Target, a DUF4406 domain-containing protein: MATVKHNCTYVSGPMSGLEDFNHPAFNAKAAELRAAGEEVINPAEFDAEIGPDQSWDTYLRRDLILLAQHCNKIVLLPGWQSSIGARLELHVAEQLGMTVVYPTGETVHHRPAGAVKLAQHREVFA

Starting nanobody, numbered sequentially along the chain: QVQLQESGGGLVQAGGSLRLSCAASGNNFRVILMGWYRQAPGKEREFVASINRRGSAYYADSVKGRFTISRDNAKNTVYLQMNSLKPEDTAVYYCAVQVLYLTRLLLIKTYWGQGTQVTVSS

A model of the two together, with the target as the first chain:
Amino acid sequence: MATVKHNCTYVSGPMSGLEDFNHPAFNAKAAELRAAGEEVINPAEFDAEIGPDQSWDTYLRRDLILLAQHCNKIVLLPGWQSSIGARLELHVAEQLGMTVVYPTGETVHHRPAGAVKLAQHREVFA
Amino acid sequence: QVQLQESGGGLVQAGGSLRLSCAASGNNFRVILMGWYRQAPGKEREFVASINRRGSAYYADSVKGRFTISRDNAKNTVYLQMNSLKPEDTAVYYCAVQVLYLTRLLLIKTYWGQGTQVTVSS
Repeated sequence: MATVKHNCTYVSGPMSGLEDFNHPAFNAKAAELRAAGEEVINPAEFDAEIGPDQSWDTYLRRDLILLAQHCNKIVLLPGWQSSIGARLELHVAEQLGMTVVYPTGETVHHRPAGAVKLAQHREVFA
Repeated sequence: QVQLQESGGGLVQAGGSLRLSCAASGNNFRVILMGWYRQAPGKEREFVASINRRGSAYYADSVKGRFTISRDNAKNTVYLQMNSLKPEDTAVYYCAVQVLYLTRLLLIKTYWGQGTQVTVSS
């Protein structure tokens, strides 16, 4: 548990309302990252595992589990700002201290939220 | 543990064809994605093609119309049919298979083949 490593890069961006659910953009980014040697989680590839007739919240739940359980980095596709799901995933990534890569290539490293407060809390109870 | 067996490379003249195959074996995993990457000497590894569990394929622009990826789910085997080969296709081709382990940890991992040489002479 304390030794769990989060080593995957998550691809995040708009899907709903776009042609082919924007899968070509997701797949292109995933291919690029994998060629560079990254372990990538591409949610478009996981849609094939649960079928096409699921509710939006079912996909979001699956995606949040994959993001939180496996990833230390999120890569955002163009149009992410207009996507409720992508903005939520970005917020989670920020709170969990992931590296964020924007469509421009800008890279931001975050610290986990509340890390200092958690350490102070443990000292009070020791 | 997943083991990959690649085959099908070799030497061919420009305009010729080759077919690569890669079989994944092991226990307690589900294949998420199968694909091919390639690396020429002095160049970065690049994507060639991938295919998901439902058979939907994705190709690099440089190979569209010439290469066809397919898979046999019963055998956990992916194939790359390479037609109209060009000297620029000369590279080591790597099978890549992303799996989800069905163990208590539900791990995601990509396995890479040892590579198979494809050489296209002019």

All structures and binding effects described here were computed predictions, not experimental measurements.

Model output for the first design, p.Ile32Val/p.Arg54Val/p.Thr110Asn, indicated severely impaired binding relative to the starting nanobody. Originally, Ile32 in CDR1 lay against target Phe46 and Glu49, Arg54 in CDR2 hydrogen-bonded to the backbone of target Ala48, and Thr110 in CDR3 hydrogen-bonded to target Glu39. The variant could not be placed reliably, and no single change could be blamed.

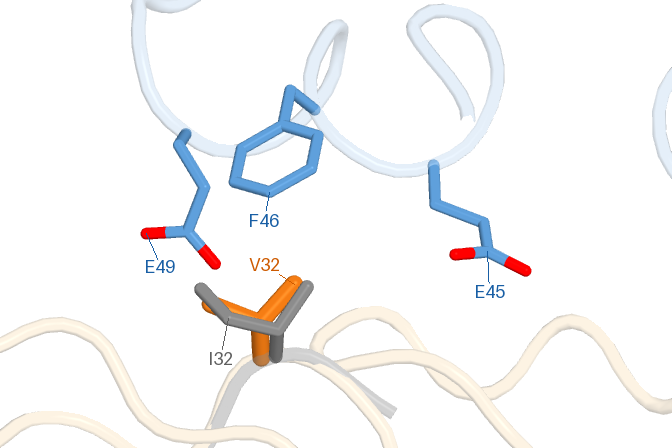
The p.Ile32Val change, with the old side chain gray, the new one orange, and target Glu45, Phe46 and Glu49 blue. In every panel, a dashed line is a polar contact in that particular model; the discussion ignores those that don't recur across predictions.

On its own, the p.Thr110His change sharply decreased the binder's predicted affinity. Threonine had held Glu39, on a target strand, through both backbone and side chain, whereas histidine yielded no dependable complex. With these neighbors, the larger ring may have been unable to replace the hydroxyl's bond.

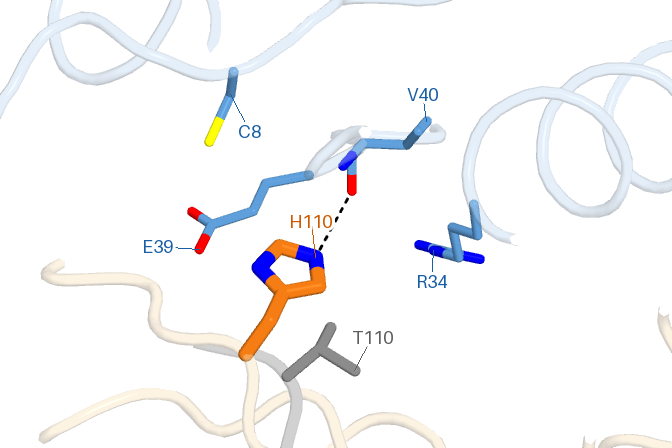
The p.Thr110His change beside target Cys8, Arg34, Glu39 and Val40.

When p.Tyr58Ala was applied, binding was expected to weaken. The CDR2 tyrosine had rested on the target's helical Asn27 and Ala28, while alanine made no lasting contact. Binder Ile32 also lost target Glu49, and binder Arg54 lost target Ala48, suggesting that so short a side chain let the nanobody shift.

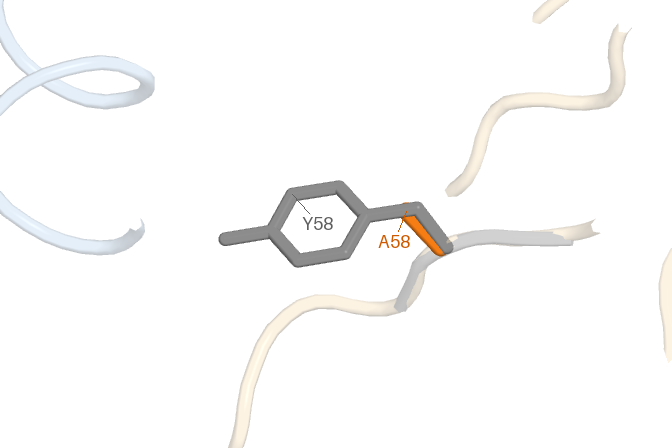
The p.Tyr58Ala change, with the old binder laid onto the new pose.

In the modelled complex, p.Gln98Ala was a strongly affinity-reducing change. The CDR3 glutamine had hydrogen-bonded to target Arg34, Glu39 and the Val40 backbone; alanine only grazed that arginine. Binder Trp112 gained contact with target Arg34, but binder Ile108 lost target His70. Removing the polar network with no replacement was the likely cost.

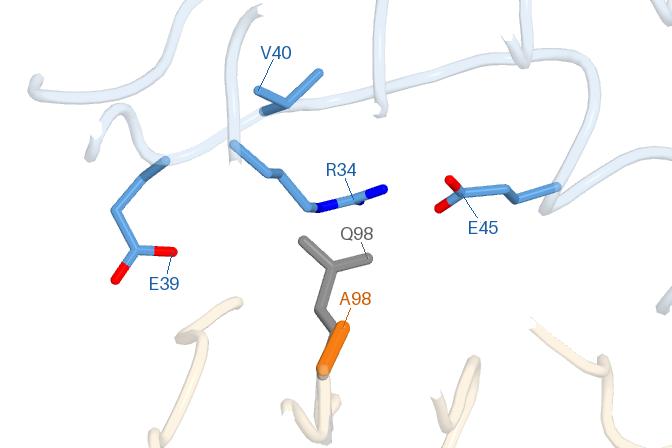
The p.Gln98Ala change among target Arg34, Glu39, Val40 and Glu45.

Model output for p.Asn52Asp/p.Gln98Thr/p.Leu105Pro showed greatly impaired binding. In the binder, Asn52 of CDR2 had touched target Ala48, Gln98 had supplied its hydrogen bonds, and Leu105 of CDR3 had brushed target Gln69. No trustworthy arrangement emerged. Added negative charge near an acidic helix, shorter reach and a constrained loop were all possible causes.

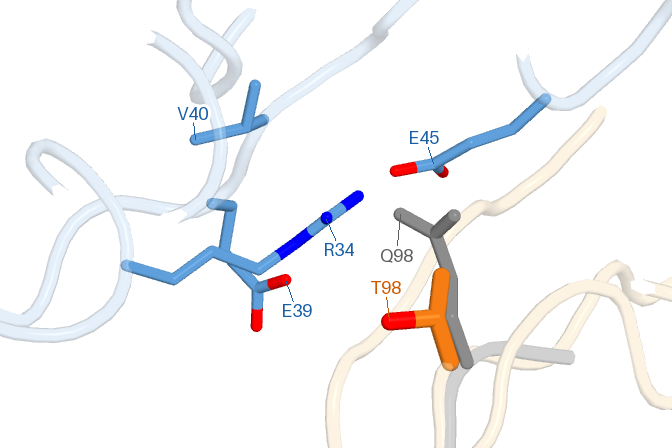
The p.Gln98Thr change with target Arg34, Glu39, Val40 and Glu45.

Within CDR1, the p.Leu33Arg change greatly decreased computed affinity. Leucine had sat against target Glu45, and arginine left the binding mode unresolved. Although arginine can pair with glutamate, this site may have lacked room for it, or brought its charge too near target Arg34.

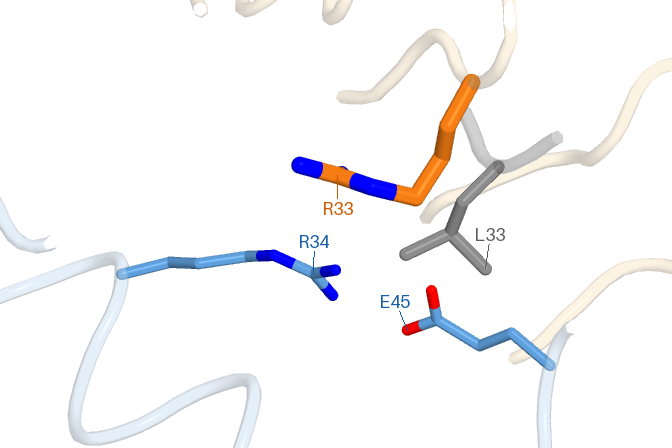
The p.Leu33Arg change near target Arg34 and Glu45.

With p.Arg54His applied, the hold on the target was predicted to weaken. Histidine leaned on target Glu49 instead of packing and hydrogen-bonding at target Ala48. Binder Ile108 gained target Cys8, but binder Arg30 and Ile32 lost target Glu49, and binder Gln98 lost its bond to target Arg34. The ring apparently disturbed contacts beyond its own.

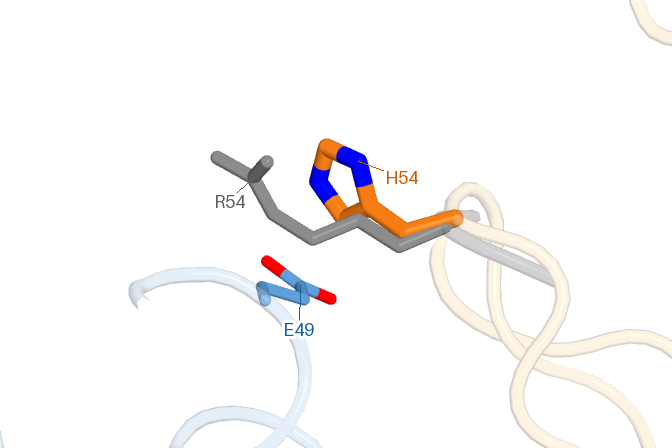
The p.Arg54His change and target Glu49, with the old binder laid onto the new pose.

The p.Arg30Trp variant was modelled as heavily affinity-reducing, leaving the starting nanobody as the current lead. The CDR1 arginine had formed a salt bridge with target Glu49, and tryptophan gave no credible placement. A bulky neutral ring could not reproduce that charge pairing, which probably explained the loss.

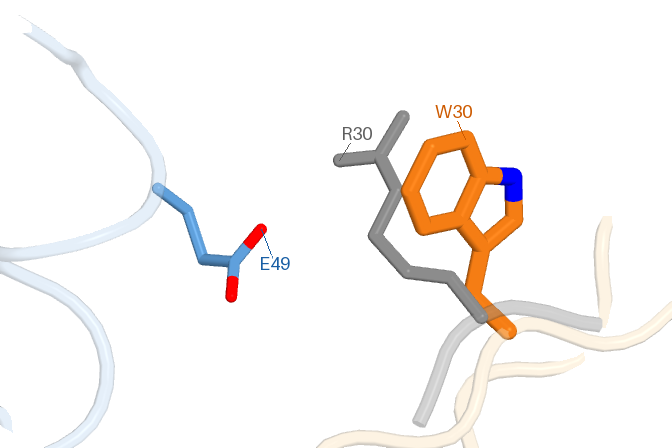
The p.Arg30Trp change beside target Glu49.

Model output for p.Leu106Ser pointed to improved binding, and this design became the current lead. Leucine and serine alike only skimmed target Gln69 and His70 from CDR3, so the contacts did not explain the gain. A small polar residue may simply have suited an exposed loop position.

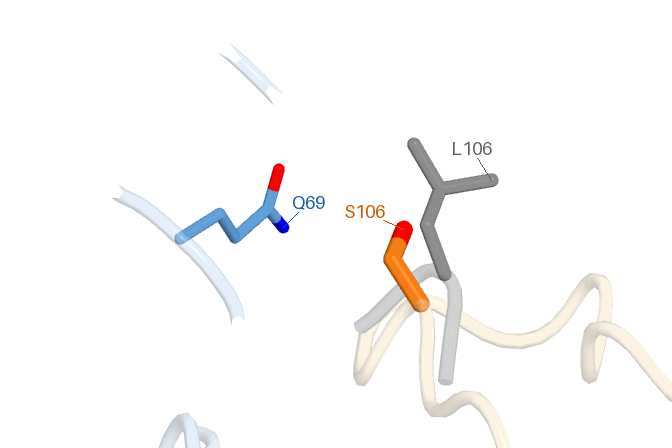
The p.Leu106Ser change near target Gln69.

Added to that binder, the p.Leu100Arg change increased predicted affinity and was carried forward with Ser106. The CDR3 leucine had no consistent partner, whereas arginine formed a salt bridge with target Glu49. This pairing seemed to outweigh the loss of binder Ile32 packing on that glutamate and, at target Ala48, of binder Asn52 packing and the hydrogen bond from binder Arg54.

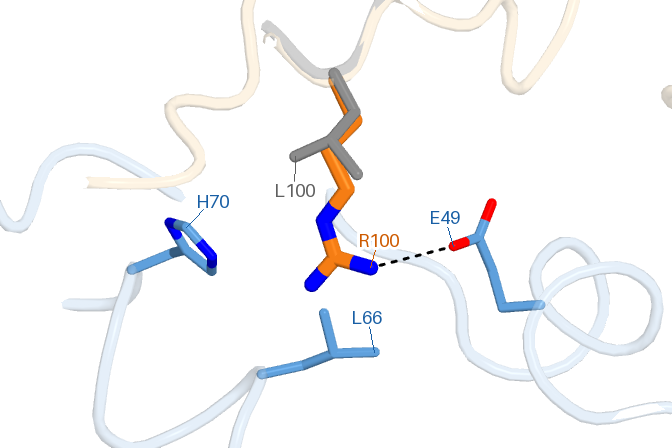
The p.Leu100Arg change with target Glu49, Leu66 and His70.

When p.Arg53Tyr/p.Gln98Val/p.Thr110His was applied, binding was expected to strengthen, and all three changes entered the current lead. In CDR2, Tyr53 gave up arginine's hydrogen bond to the target Ala48 backbone but lay across both target Ala48 and Glu49. Binder Val98 shed glutamine's bonds and scarcely reached target Arg34. Binder His110 rested on target Glu39 instead of bonding to it, and hydrogen-bonded to the target Val40 backbone. Elsewhere, binder Arg30 gained packing on target Glu49 and binder Ile32 on target Glu45 and Glu49, while binder Trp112 left target Arg34.

Histidine at binder position 110 had fared very poorly alone. Here it took over the backbone partner of binder Gln98, so the smaller valine may have made room for it. The background had changed too, however, and no design isolated the source of the gain.

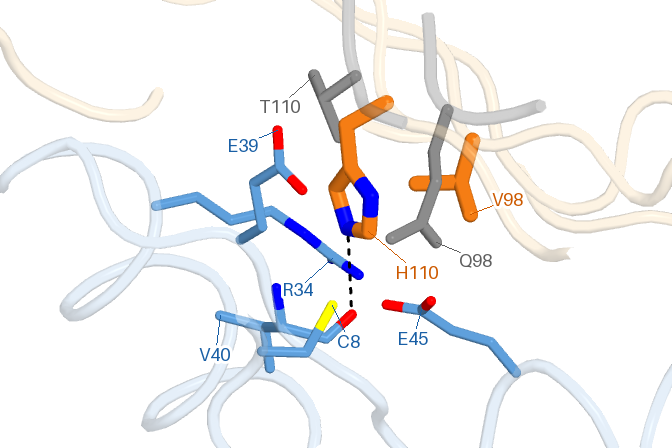
The p.Gln98Val/p.Thr110His changes among target Cys8, Arg34, Glu39, Val40 and Glu45.

In the computed complex, p.Tyr58Val was roughly affinity-neutral, and the current lead kept tyrosine. Packing on target Asn27 and Ala28 dwindled to a faint touch on the former, and binder Leu107 lost target Val4. Valine's branched bulk may have sufficed where alanine's methyl had not, or the revised interface may have depended less on this position.

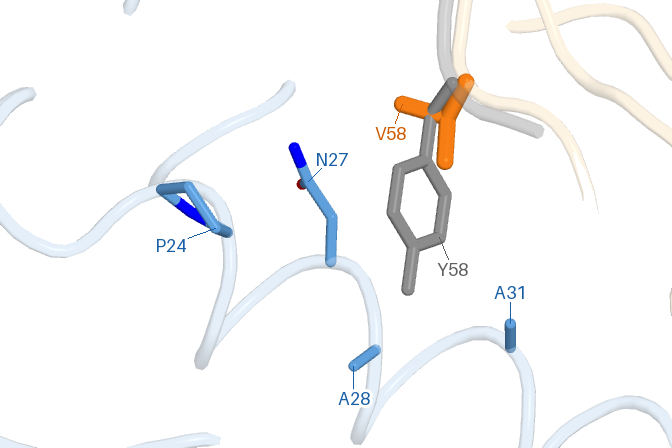
The p.Tyr58Val change facing target Pro24, Asn27, Ala28 and Ala31.

Model output for p.Ile108Val showed essentially unaltered binding, and the change was not kept. The CDR3 isoleucine had nestled among target Ile41, Phe46, Leu66 and His70, with its backbone hydrogen-bonded to the histidine. Valine retained all of this except target Leu66, though binder Leu107 lost target Val4. The largely hydrophobic pocket appeared to tolerate a slightly smaller occupant.

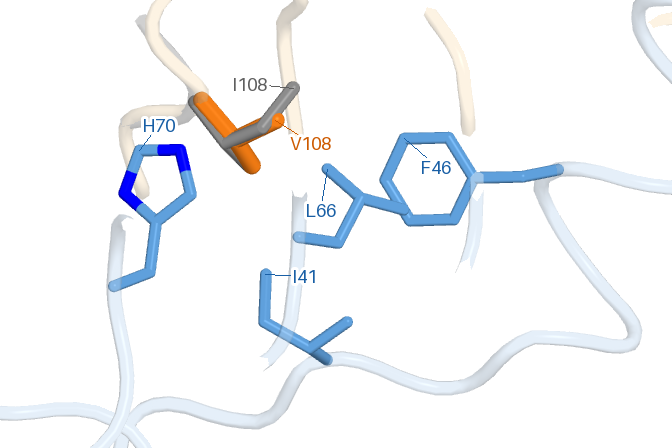
The p.Ile108Val change among target Ile41, Phe46, Leu66 and His70.

Within the binder, p.Arg54Leu/p.Leu105Ala/p.Leu107Pro decreased modelled affinity. Binder Leu54 still touched target Ala48 but lacked arginine's hydrogen bond. In CDR3, Ala105 lost the backbone bond that leucine by then made to target Gln69, and Pro107 only grazed target His70, where leucine had packed on target Val4 and His70. Binder Asn52, Tyr53 and Ile108 also lost some packing, while binder His110 gained some on target Val40. Lost bonds and a reshaped loop could both have contributed.

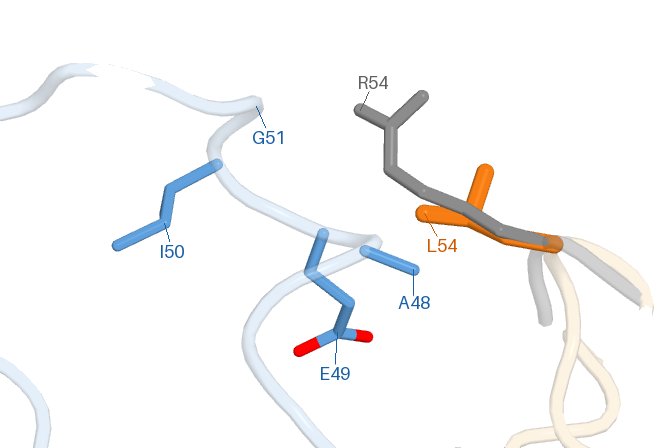
The p.Arg54Leu change beside target Ala48, Glu49, Ile50 and Gly51.

When p.Ile108Trp was introduced, binding was predicted to weaken drastically. Tryptophan still reached target Ile41, Phe46 and Leu66 but lost both the packing and the backbone hydrogen bond with target His70. Binder Tyr53 left target Ala48, and binder His110 gained packing on target Val40. The indole was probably too large for the loop to seat properly.

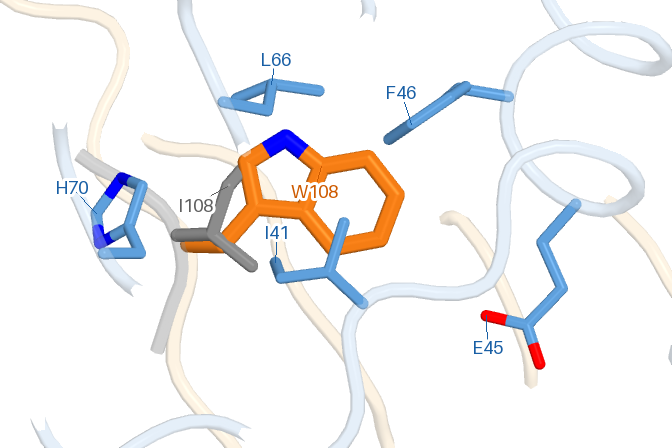
The p.Ile108Trp change among target Ile41, Glu45, Phe46, Leu66 and His70.

For the modelled complex, p.Ile32Tyr/p.Arg54Gln/p.Val98Asp was severely affinity-reducing. Binder Ile32 had fitted against target Glu45, Phe46 and Glu49, binder Arg54 had bonded to target Ala48, and binder Val98 had just reached target Arg34. No reliable structure resulted. Crowding in CDR1, lost positive charge and a carboxylate near target Glu39 were plausible causes that could not be separated.

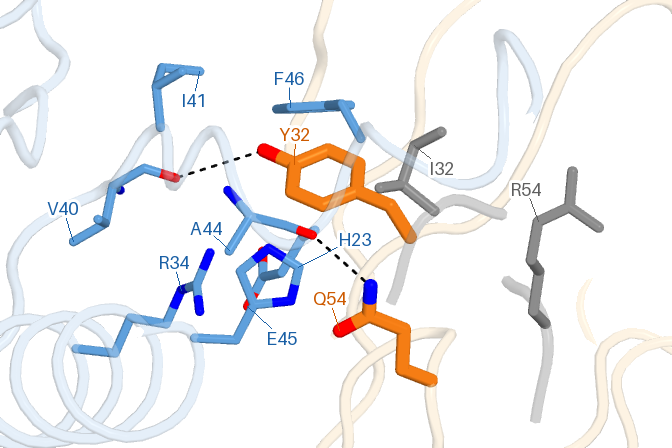
The p.Ile32Tyr/p.Arg54Gln changes, with target residues including Arg34, Ile41, Glu45 and Phe46.

Model output for p.Ile32Lys indicated badly impaired binding. Isoleucine's packing on target Glu45, Phe46 and Glu49 gave way to an uncertain placement of the whole binder. Despite the flanking acids, the position seemed to need a compact nonpolar group against the phenyl ring and the glutamates' carbon chains.

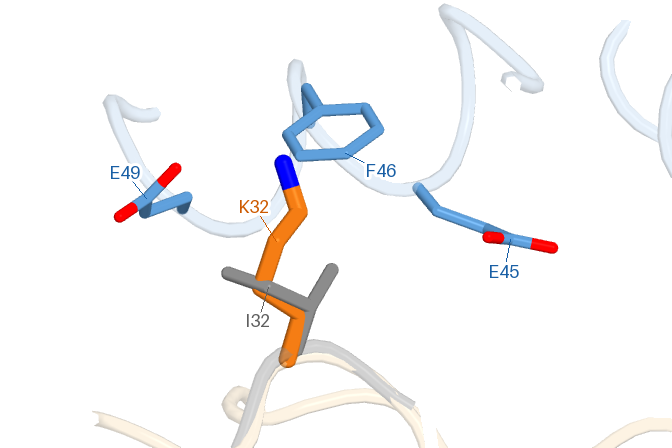
The p.Ile32Lys variant laid onto the earlier design's pose, with target Glu45, Phe46 and Glu49.

The best design overall carried p.Arg53Tyr/p.Gln98Val/p.Leu100Arg/p.Leu106Ser/p.Thr110His and was predicted to bind far better than the start, with a confidently modelled interface: QVQLQESGGGLVQAGGSLRLSCAASGNNFRVILMGWYRQAPGKEREFVASINYRGSAYYADSVKGRFTISRDNAKNTVYLQMNSLKPEDTAVYYCAVVVRYLTRLSLIKHYWGQGTQVTVSS

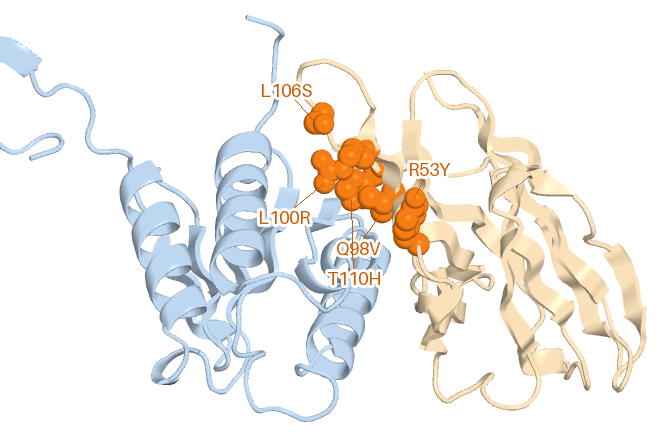
The final complex, with the target pale blue, the binder pale orange and side chains differing from the start as orange spheres.

The predictions favored binder arginines at 30 and 100, both paired with target Glu49, and at 54, bonded to the target Ala48 backbone. They also favored aliphatic packing: binder Ile32 and Leu33 against the target helix bearing Glu45, and isoleucine or valine at binder position 108 in the pocket by target Phe46 and His70. At the target's Glu39 and Val40 strand, hydrogen bonding came from binder Gln98 with Thr110 or, in the best design, from His110, which arrived with Val98 and Tyr53 and was supported only as part of that set. In the binder, serine was preferred to leucine at 106, and either tyrosine or valine served at 58.

The predictions disfavored lysine at binder position 32 and arginine at 33 despite the nearby acids, along with tryptophan at 30 or 108, histidine at 54, and alanine at 58 or 98. Prolines at 105 and 107 and aspartates at 52 and 98 remained suspect, having appeared only in combinations predicted to bind worse.